Our target was an RloB domain-containing protein from Eubacteriales, possibly just one domain of it. The site was a largely helical surface plus nearby loops, hydrophobic at one end and rich in charged side chains at the other.

Target sequence: MCAKKLKTNKNYYFSVEGDTEGWYLDYLQKLINNCSKATCTVKLKHKKLMPTRYAKTLANITEEEVYHLCDYESDSEDDVKKFHKILDDMKEVSKINNSLKYKLGYSNFTFELWIILHKKDLKGPLTDKKQYLKYINEIFDEDFKSLDEYKEEKNFKRVVEQITLEDIINAIKRAEKIRDHNKEYNKQIKYGKYIYYKENPDLEINESIEKILNDCEIL

Starting binder: DFRRMRVEYLLFRLERLRSRIRRRRRRGESSEDDKDNAKRQLPYYESRLKNIEREINNGKFSPEEKPELKKLADEIRKEIEKVKKIL

Backbone model:
Amino acid sequence: MCAKKLKTNKNYYFSVEGDTEGWYLDYLQKLINNCSKATCTVKLKHKKLMPTRYAKTLANITEEEVYHLCDYESDSEDDVKKFHKILDDMKEVSKINNSLKYKLGYSNFTFELWIILHKKDLKGPLTDKKQYLKYINEIFDEDFKSLDEYKEEKNFKRVVEQITLEDIINAIKRAEKIRDHNKEYNKQIKYGKYIYYKENPDLEINESIEKILNDCEIL
Amino acid sequence: DFRRMRVEYLLFRLERLRSRIRRRRRRGESSEDDKDNAKRQLPYYESRLKNIEREINNGKFSPEEKPELKKLADEIRKEIEKVKKIL
């Protein structure tokens, strides 16, 4: 009997810094919603807005988690100050809607780390943008001349369409191993209620993605 | 295939959960937050194990995969018990 099974829909909320994060989330949404094993459908809502600005658009939403995807770019004083300003903005969300839990999803030192982890395990720091480009070209069989070229919509979407749910599971594992290494050997930095590591590599974007996959019983 | 990866991931997740609690103890740090997280997640993991065992018995996996998957399910069951012991 071919009965149409209705799935519960679940909404997830992201504030992001760039277009590539949004396109990745759009693709992840497609993968999940086309997965027959998923017990739910998802809507991965995202906006290129600072946390307080996004929170204002969510004033009627109660008891939800929202993730901010951002980069920890370097240990330079200016970059750390910029990162802390983002964390301060996330803290201020409680004044707009105190039922929102605003969570950090940073990548040290760029979102491209997460993309590379889908296909490649990292053995050490990646401190040079040229190395990111080299790995992206190697892994995805491309010949981009710059990260700017790679980030063009057509190019980026061609890259992420090569990513499978299996690749995402592997990326989550690799990200957790990276975080476990930092917990073992490096000092955790606390800034308000947020924690992070200044060492490269490190990332948290995987936690939101793992939660989504768990909620839909894919994991 | 993807179904096998889901089973392996469940074991991986449980091993990481236990490792985090033990690592904090070795370092003289509080592990209460990790224990609370484990208490919330264990019913979910037990339910997932039951579903996996059902899928193995219902022939969702090939006959050639069945022995290794039963071994993985037994490992998951054992790891769940190890996590319970440190709570």

The binder lay on this site mainly through its first helix. Every structure and outcome you will meet was computed, and none was measured in an experiment.

## Positions 16, 38 and 80

Arg16Met + Ala38Ser + Ile80Val made predicted binding stronger, and this mutant became the best design so far. Met16 still lay against the target's Asp180 but gave up arginine's salt bridge, and the binder's Arg23 picked one up. The other two positions, in the second and third helices, made no lasting target contact. We could not credit any one mutation.

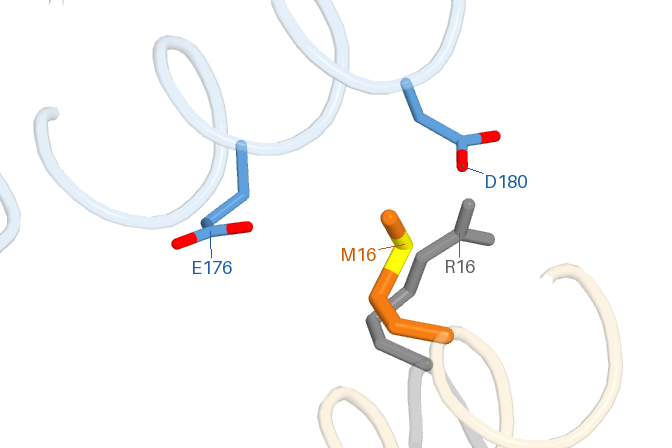
Arg16Met beside target Glu176 and Asp180, with the old side chain gray, the new one orange and the target's residues blue. Dashes in these pictures mark polar contacts in a single prediction; the description keeps to bonds found in a majority of the models.

## Positions 12 and 23

For Phe12Arg + Arg23Ala, the predicted effect was highly unfavorable, leaving no reliable bound structure. Phe12 had rested on the target's Lys173, Glu176 and Lys177, while Arg23 paired with its Asp180 and Glu184. Putting a positive charge near lysines could have hurt, as could removing those salt bridges.

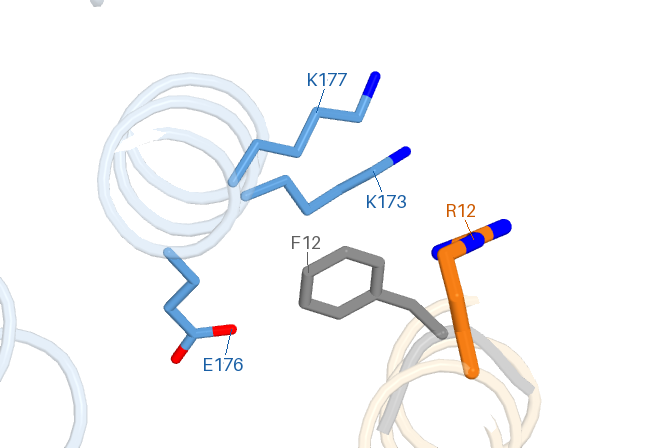
Phe12Arg with target Lys173, Glu176 and Lys177.

## Positions 2, 5 and 13

The thing to know about Phe2Ile + Met5Gln + Arg13Glu is that it greatly weakened the modelled interaction. The binder could no longer be placed with confidence. Phe2 had touched the target's Lys37 and Leu165, and Met5 its Glu166 and Ile169. Arg13 had paired with target Glu176 and Glu210, so glutamate there probably brought repulsion, though this was not tested alone.

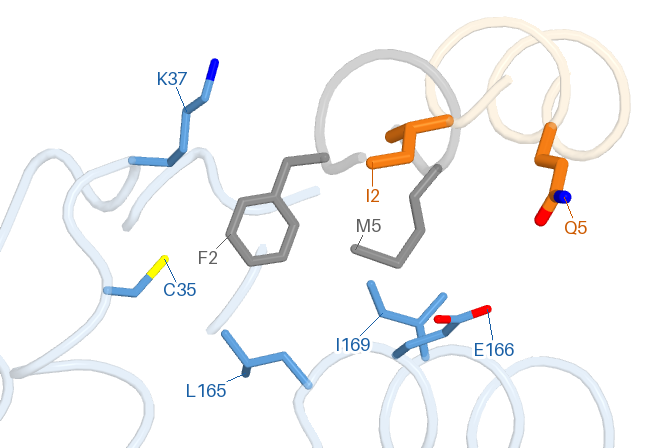
Phe2Ile and Met5Gln, laid onto the earlier pose, near target Lys37, Leu165, Glu166 and Ile169.

## Positions 2, 23 and 27

The effect of Phe2Asp + Arg23Tyr + Arg27Asp on predicted binding was severely detrimental, with no convincing complex. It replaced a hydrophobic ring with a charge, removed Arg23's salt bridges, and put an acid where Arg27 had hydrogen-bonded to the backbone of target Lys183 and Glu184. Any of these might have contributed.

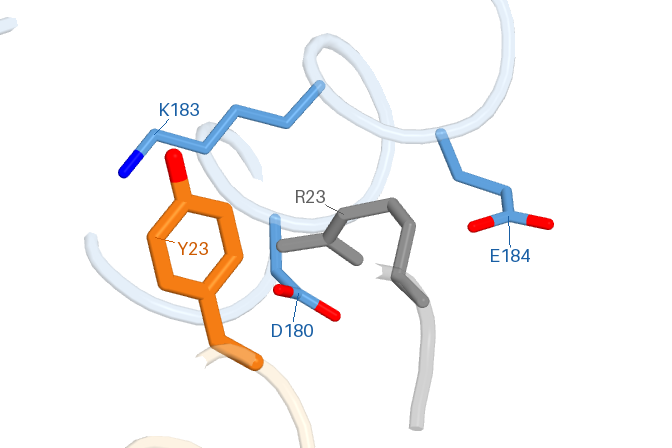
Arg23Tyr, laid onto the earlier pose, with target Asp180, Lys183 and Glu184.

## Positions 27 and 48

Arg27Asn + Arg48Lys made little difference to predicted binding, and we did not keep it. Asn27 lost hold of the target. In the second helix, Lys48 hydrogen-bonded to the backbone of target Leu219, which arginine had only grazed. Either both changes mattered little or they offset each other.

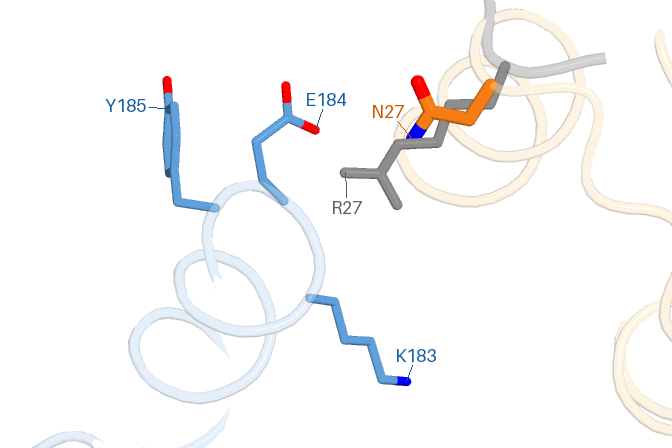
Arg27Asn near target Lys183, Glu184 and Tyr185.

## Positions 9, 26 and 27

For Tyr9Leu + Arg26Lys + Arg27Met, the computed effect was strongly unfavorable, and the binding position became uncertain. Tyr9 had nestled among the target's Ile169, Ile172, Lys173, Glu210 and Leu219, hydrogen-bonding to Glu210. Leucine may have filled that space poorly, but the two arginines that contacted target Glu184 changed as well.

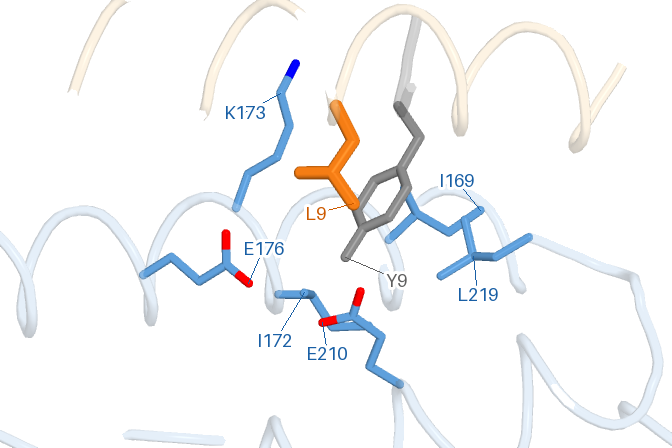
Tyr9Leu among target Ile169, Ile172, Lys173, Glu210 and Leu219.

## Position 26

Arg26His weakened the predicted interaction. The salt bridge to target Glu184 disappeared, and the binder's Arg23 and Arg27 also lost some contacts. Histidine, shorter and usually uncharged, apparently could not hold this end of the helix against the target.

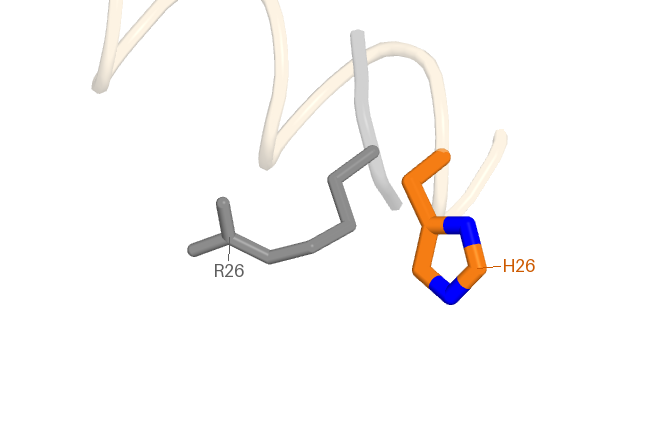
Arg26His, with the old binder laid onto the new pose and no target residue close enough to draw.

## Positions 5 and 48

The effect of Met5Lys + Arg48Tyr was sharply detrimental in the model, which found no dependable complex. Arg48 had hardly contacted the target, so I would suspect the charge placed against target Ile169, where Met5 had packed. The pairing left that unproven.

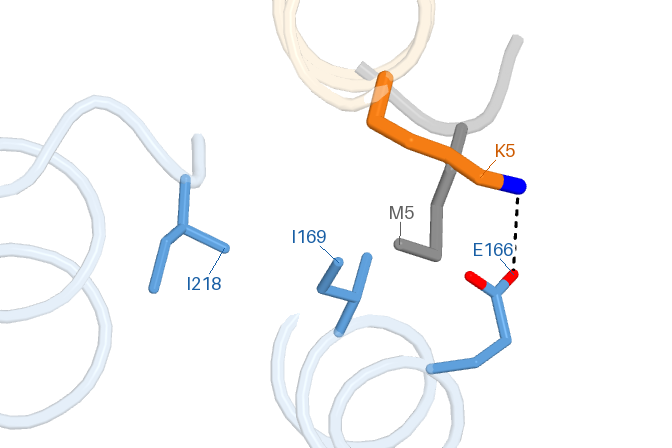
Met5Lys with target Glu166, Ile169 and Ile218.

## Positions 2 and 23

Phe2Arg + Arg23Leu made predicted binding much weaker, again without a trustworthy structure. Arginine brought a positive charge toward the target's Lys37 and Leu165, where the ring had sat. Leucine could not replace the salt bridges to target Asp180 and Glu184. Either was a plausible cause.

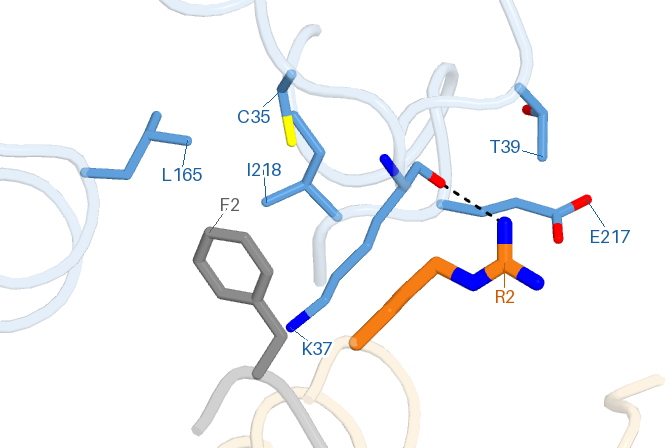
Phe2Arg near target Lys37, Leu165, Glu217 and Ile218.

## Positions 5, 13 and 19

For Met5Phe + Arg13Tyr + Ser19Arg, the predicted effect was very unfavorable, and no clear binding arrangement emerged. A rigid ring replaced flexible methionine against target Ile169, and tyrosine removed the charge facing target Glu176 and Glu210. Ser19 had only brushed target Asp180. This mutant could not separate the effects.

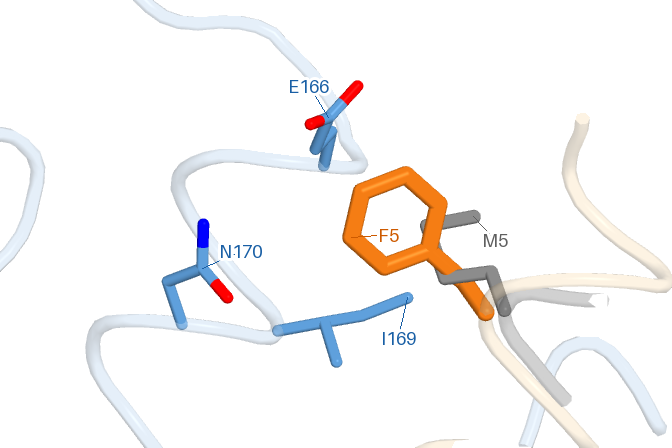
Met5Phe beside target Glu166, Ile169 and Asn170.

## Position 9

The thing to know about Tyr9Arg is that, by itself, it drastically weakened the computed interaction. No credible complex remained. Although target Glu210 offered an opposite charge, the ring had also packed against the target's Ile169, Ile172 and Leu219, and arginine probably suited that greasy patch badly.

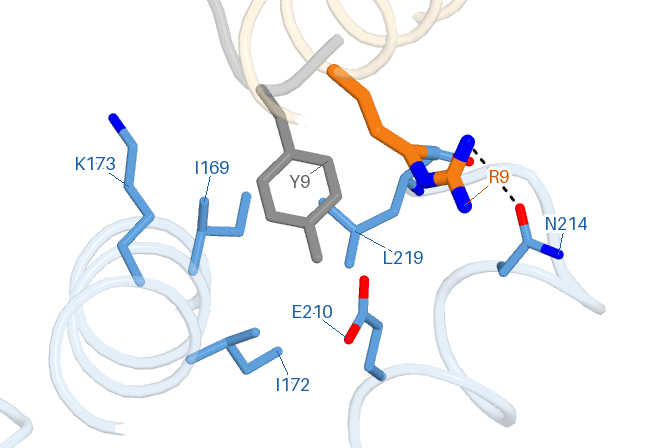
Tyr9Arg among target Ile169, Ile172, Lys173, Glu210, Asn214 and Leu219.

## Position 27

The effect of Arg27Gln on predicted binding was about neutral, so we kept arginine. Glutamine retained the backbone hydrogen bond to target Lys183 but lost contact with Glu184, as the binder's Arg23 lost its salt bridge to that same residue. Position 27 seemed not to need a charge.

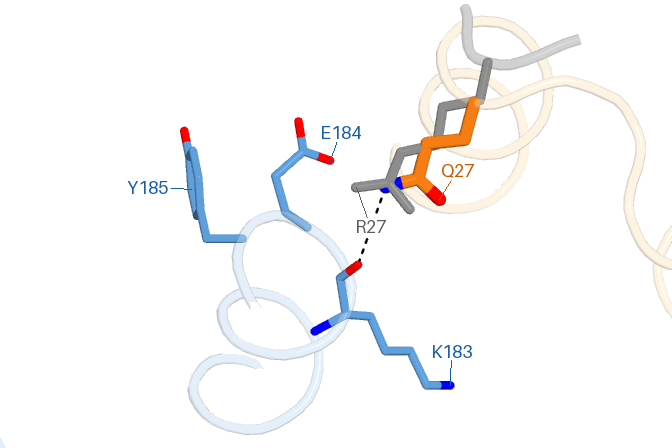
Arg27Gln near target Lys183, Glu184 and Tyr185.

## Positions 12, 16 and 26

Phe12Val + Met16Gln + Arg26Glu made modelled binding far weaker, leaving the binder's placement unresolved. Valine offered less surface to the target's Lys173, Glu176 and Lys177, and glutamine changed the contact with its Asp180. Glu26 would be expected to repel target Glu184, which fitted the histidine result, though the blame could be shared.

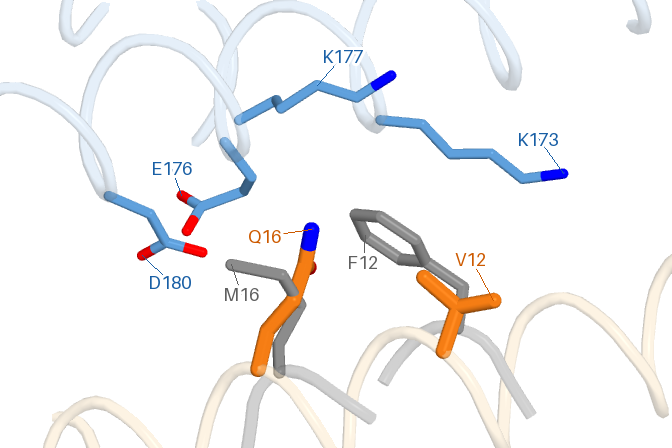
Phe12Val and Met16Gln with target Lys173, Glu176, Lys177 and Asp180.

## Position 13

For Arg13Lys, the predicted effect was favorable, giving a new best design so far. Lysine kept the salt bridges to target Glu176 and Glu210. The binder's Tyr9 and Arg48 gained hydrogen bonds to target Asn214, while Tyr9 lost packing against Ile172 and Lys173. Perhaps the slimmer side chain let the helix settle differently while preserving the charge.

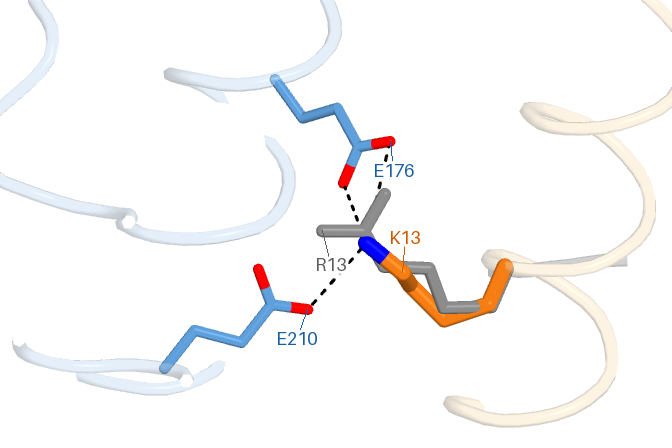
Arg13Lys with target Glu176 and Glu210.

## Positions 19 and 34

Ser19Arg + Asp34Ala strengthened the predicted interaction, and we carried both mutations forward. Ser19, by now hydrogen-bonded to target Asp180, gave way to an arginine that formed a salt bridge with it. Position 34, in a binder loop, had no stable target contact before or after. The salt bridge was the likelier explanation, though not isolated, and it suggested that Ser19Arg had not caused the earlier triple mutant's loss.

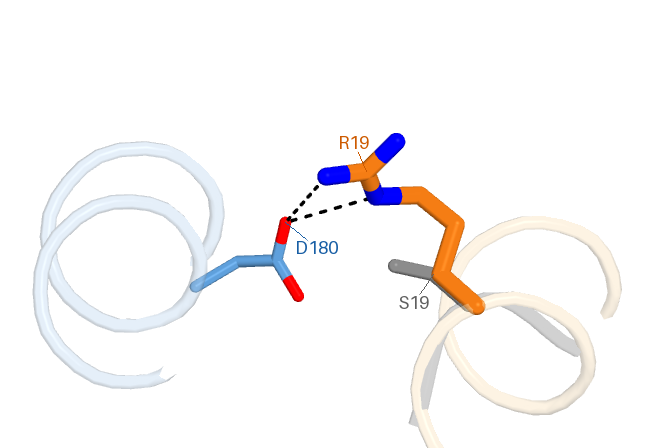
Ser19Arg beside target Asp180.

## Position 9 revisited

The effect of Tyr9Phe on computed binding was roughly neutral, and tyrosine stayed. Phenylalanine lost the hydrogen bonds to target Glu210 and Asn214, but added packing against Ile169, Ile172 and Lys173. Together with the arginine result, this suggested that the ring mattered more than its hydroxyl.

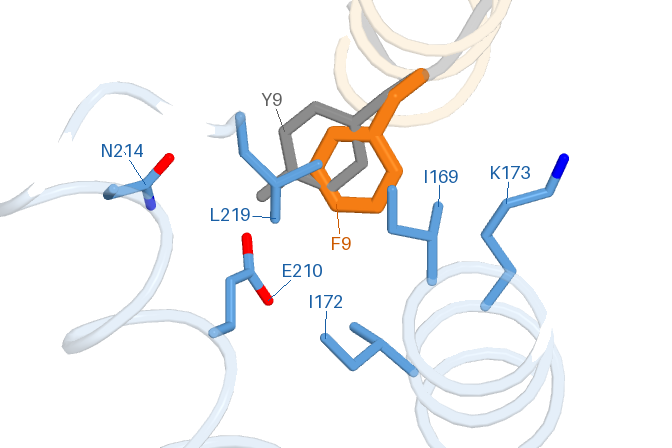
Tyr9Phe among target Ile169, Ile172, Lys173, Glu210, Asn214 and Leu219.

## Position 8

Glu8Asp made predicted binding much weaker. Glu8 had made no consistent target contact, and Asp8 only skimmed target Lys173. Elsewhere, the binder's Phe2 shifted from target Ile218 to Cys35, and its Arg20 gained salt bridges. These contacts did not explain the loss, although aspartate's poorer fit in helices might have played a part.

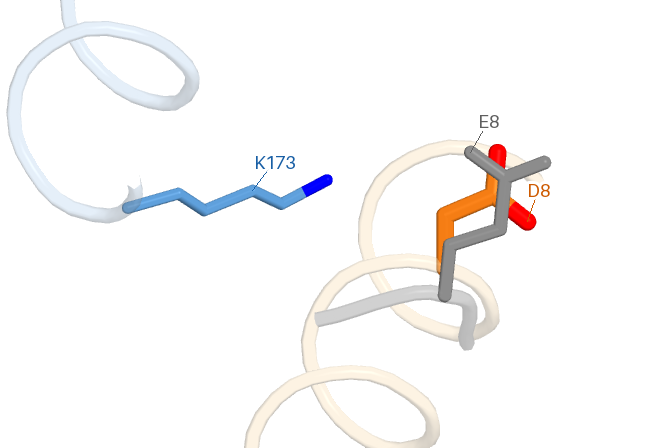
Glu8Asp near target Lys173.

## What the predictions favored

The best design overall carried Arg13Lys + Arg16Met + Ser19Arg + Asp34Ala + Ala38Ser + Ile80Val. Its predicted binding was far better than the starting binder's, with a confidently modelled interface.

Final binder: DFRRMRVEYLLFKLEMLRRRIRRRRRRGESSEDAKDNSKRQLPYYESRLKNIEREINNGKFSPEEKPELKKLADEIRKEVEKVKKIL

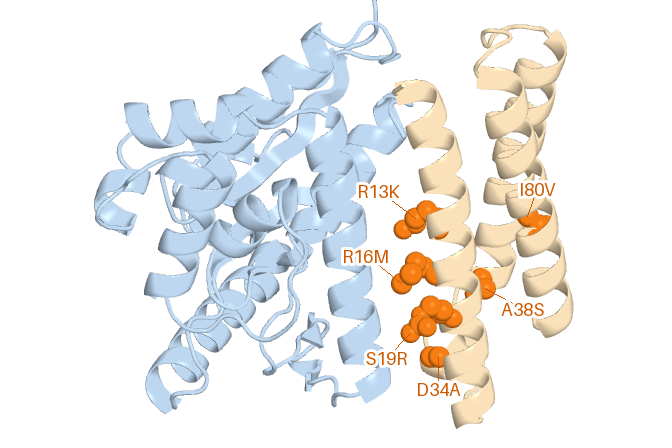
The whole final complex, with the target pale blue, the binder pale orange and side chains that differ from the start as orange spheres.

So what did this target want? The predictions favored a helix that began with hydrophobic side chains. An aromatic ring at binder position 9, tyrosine or phenylalanine, had the clearest support. Phe2, Met5 and Phe12 supplied further packing, though they were only ever changed alongside other residues.

Further along, the predictions favored positive charges facing the target's acids: lysine at 13 for Glu176 and Glu210, arginines at 19 and 23 for Asp180, and arginines at 23 and 26 for Glu184. Methionine was accommodated at 16, and position 27 tolerated a neutral amide.

They argued against arginine at 9, histidine at 26 and aspartate at 8. Less directly, they warned against charges at the other hydrophobic positions and against acids facing the target's own acids.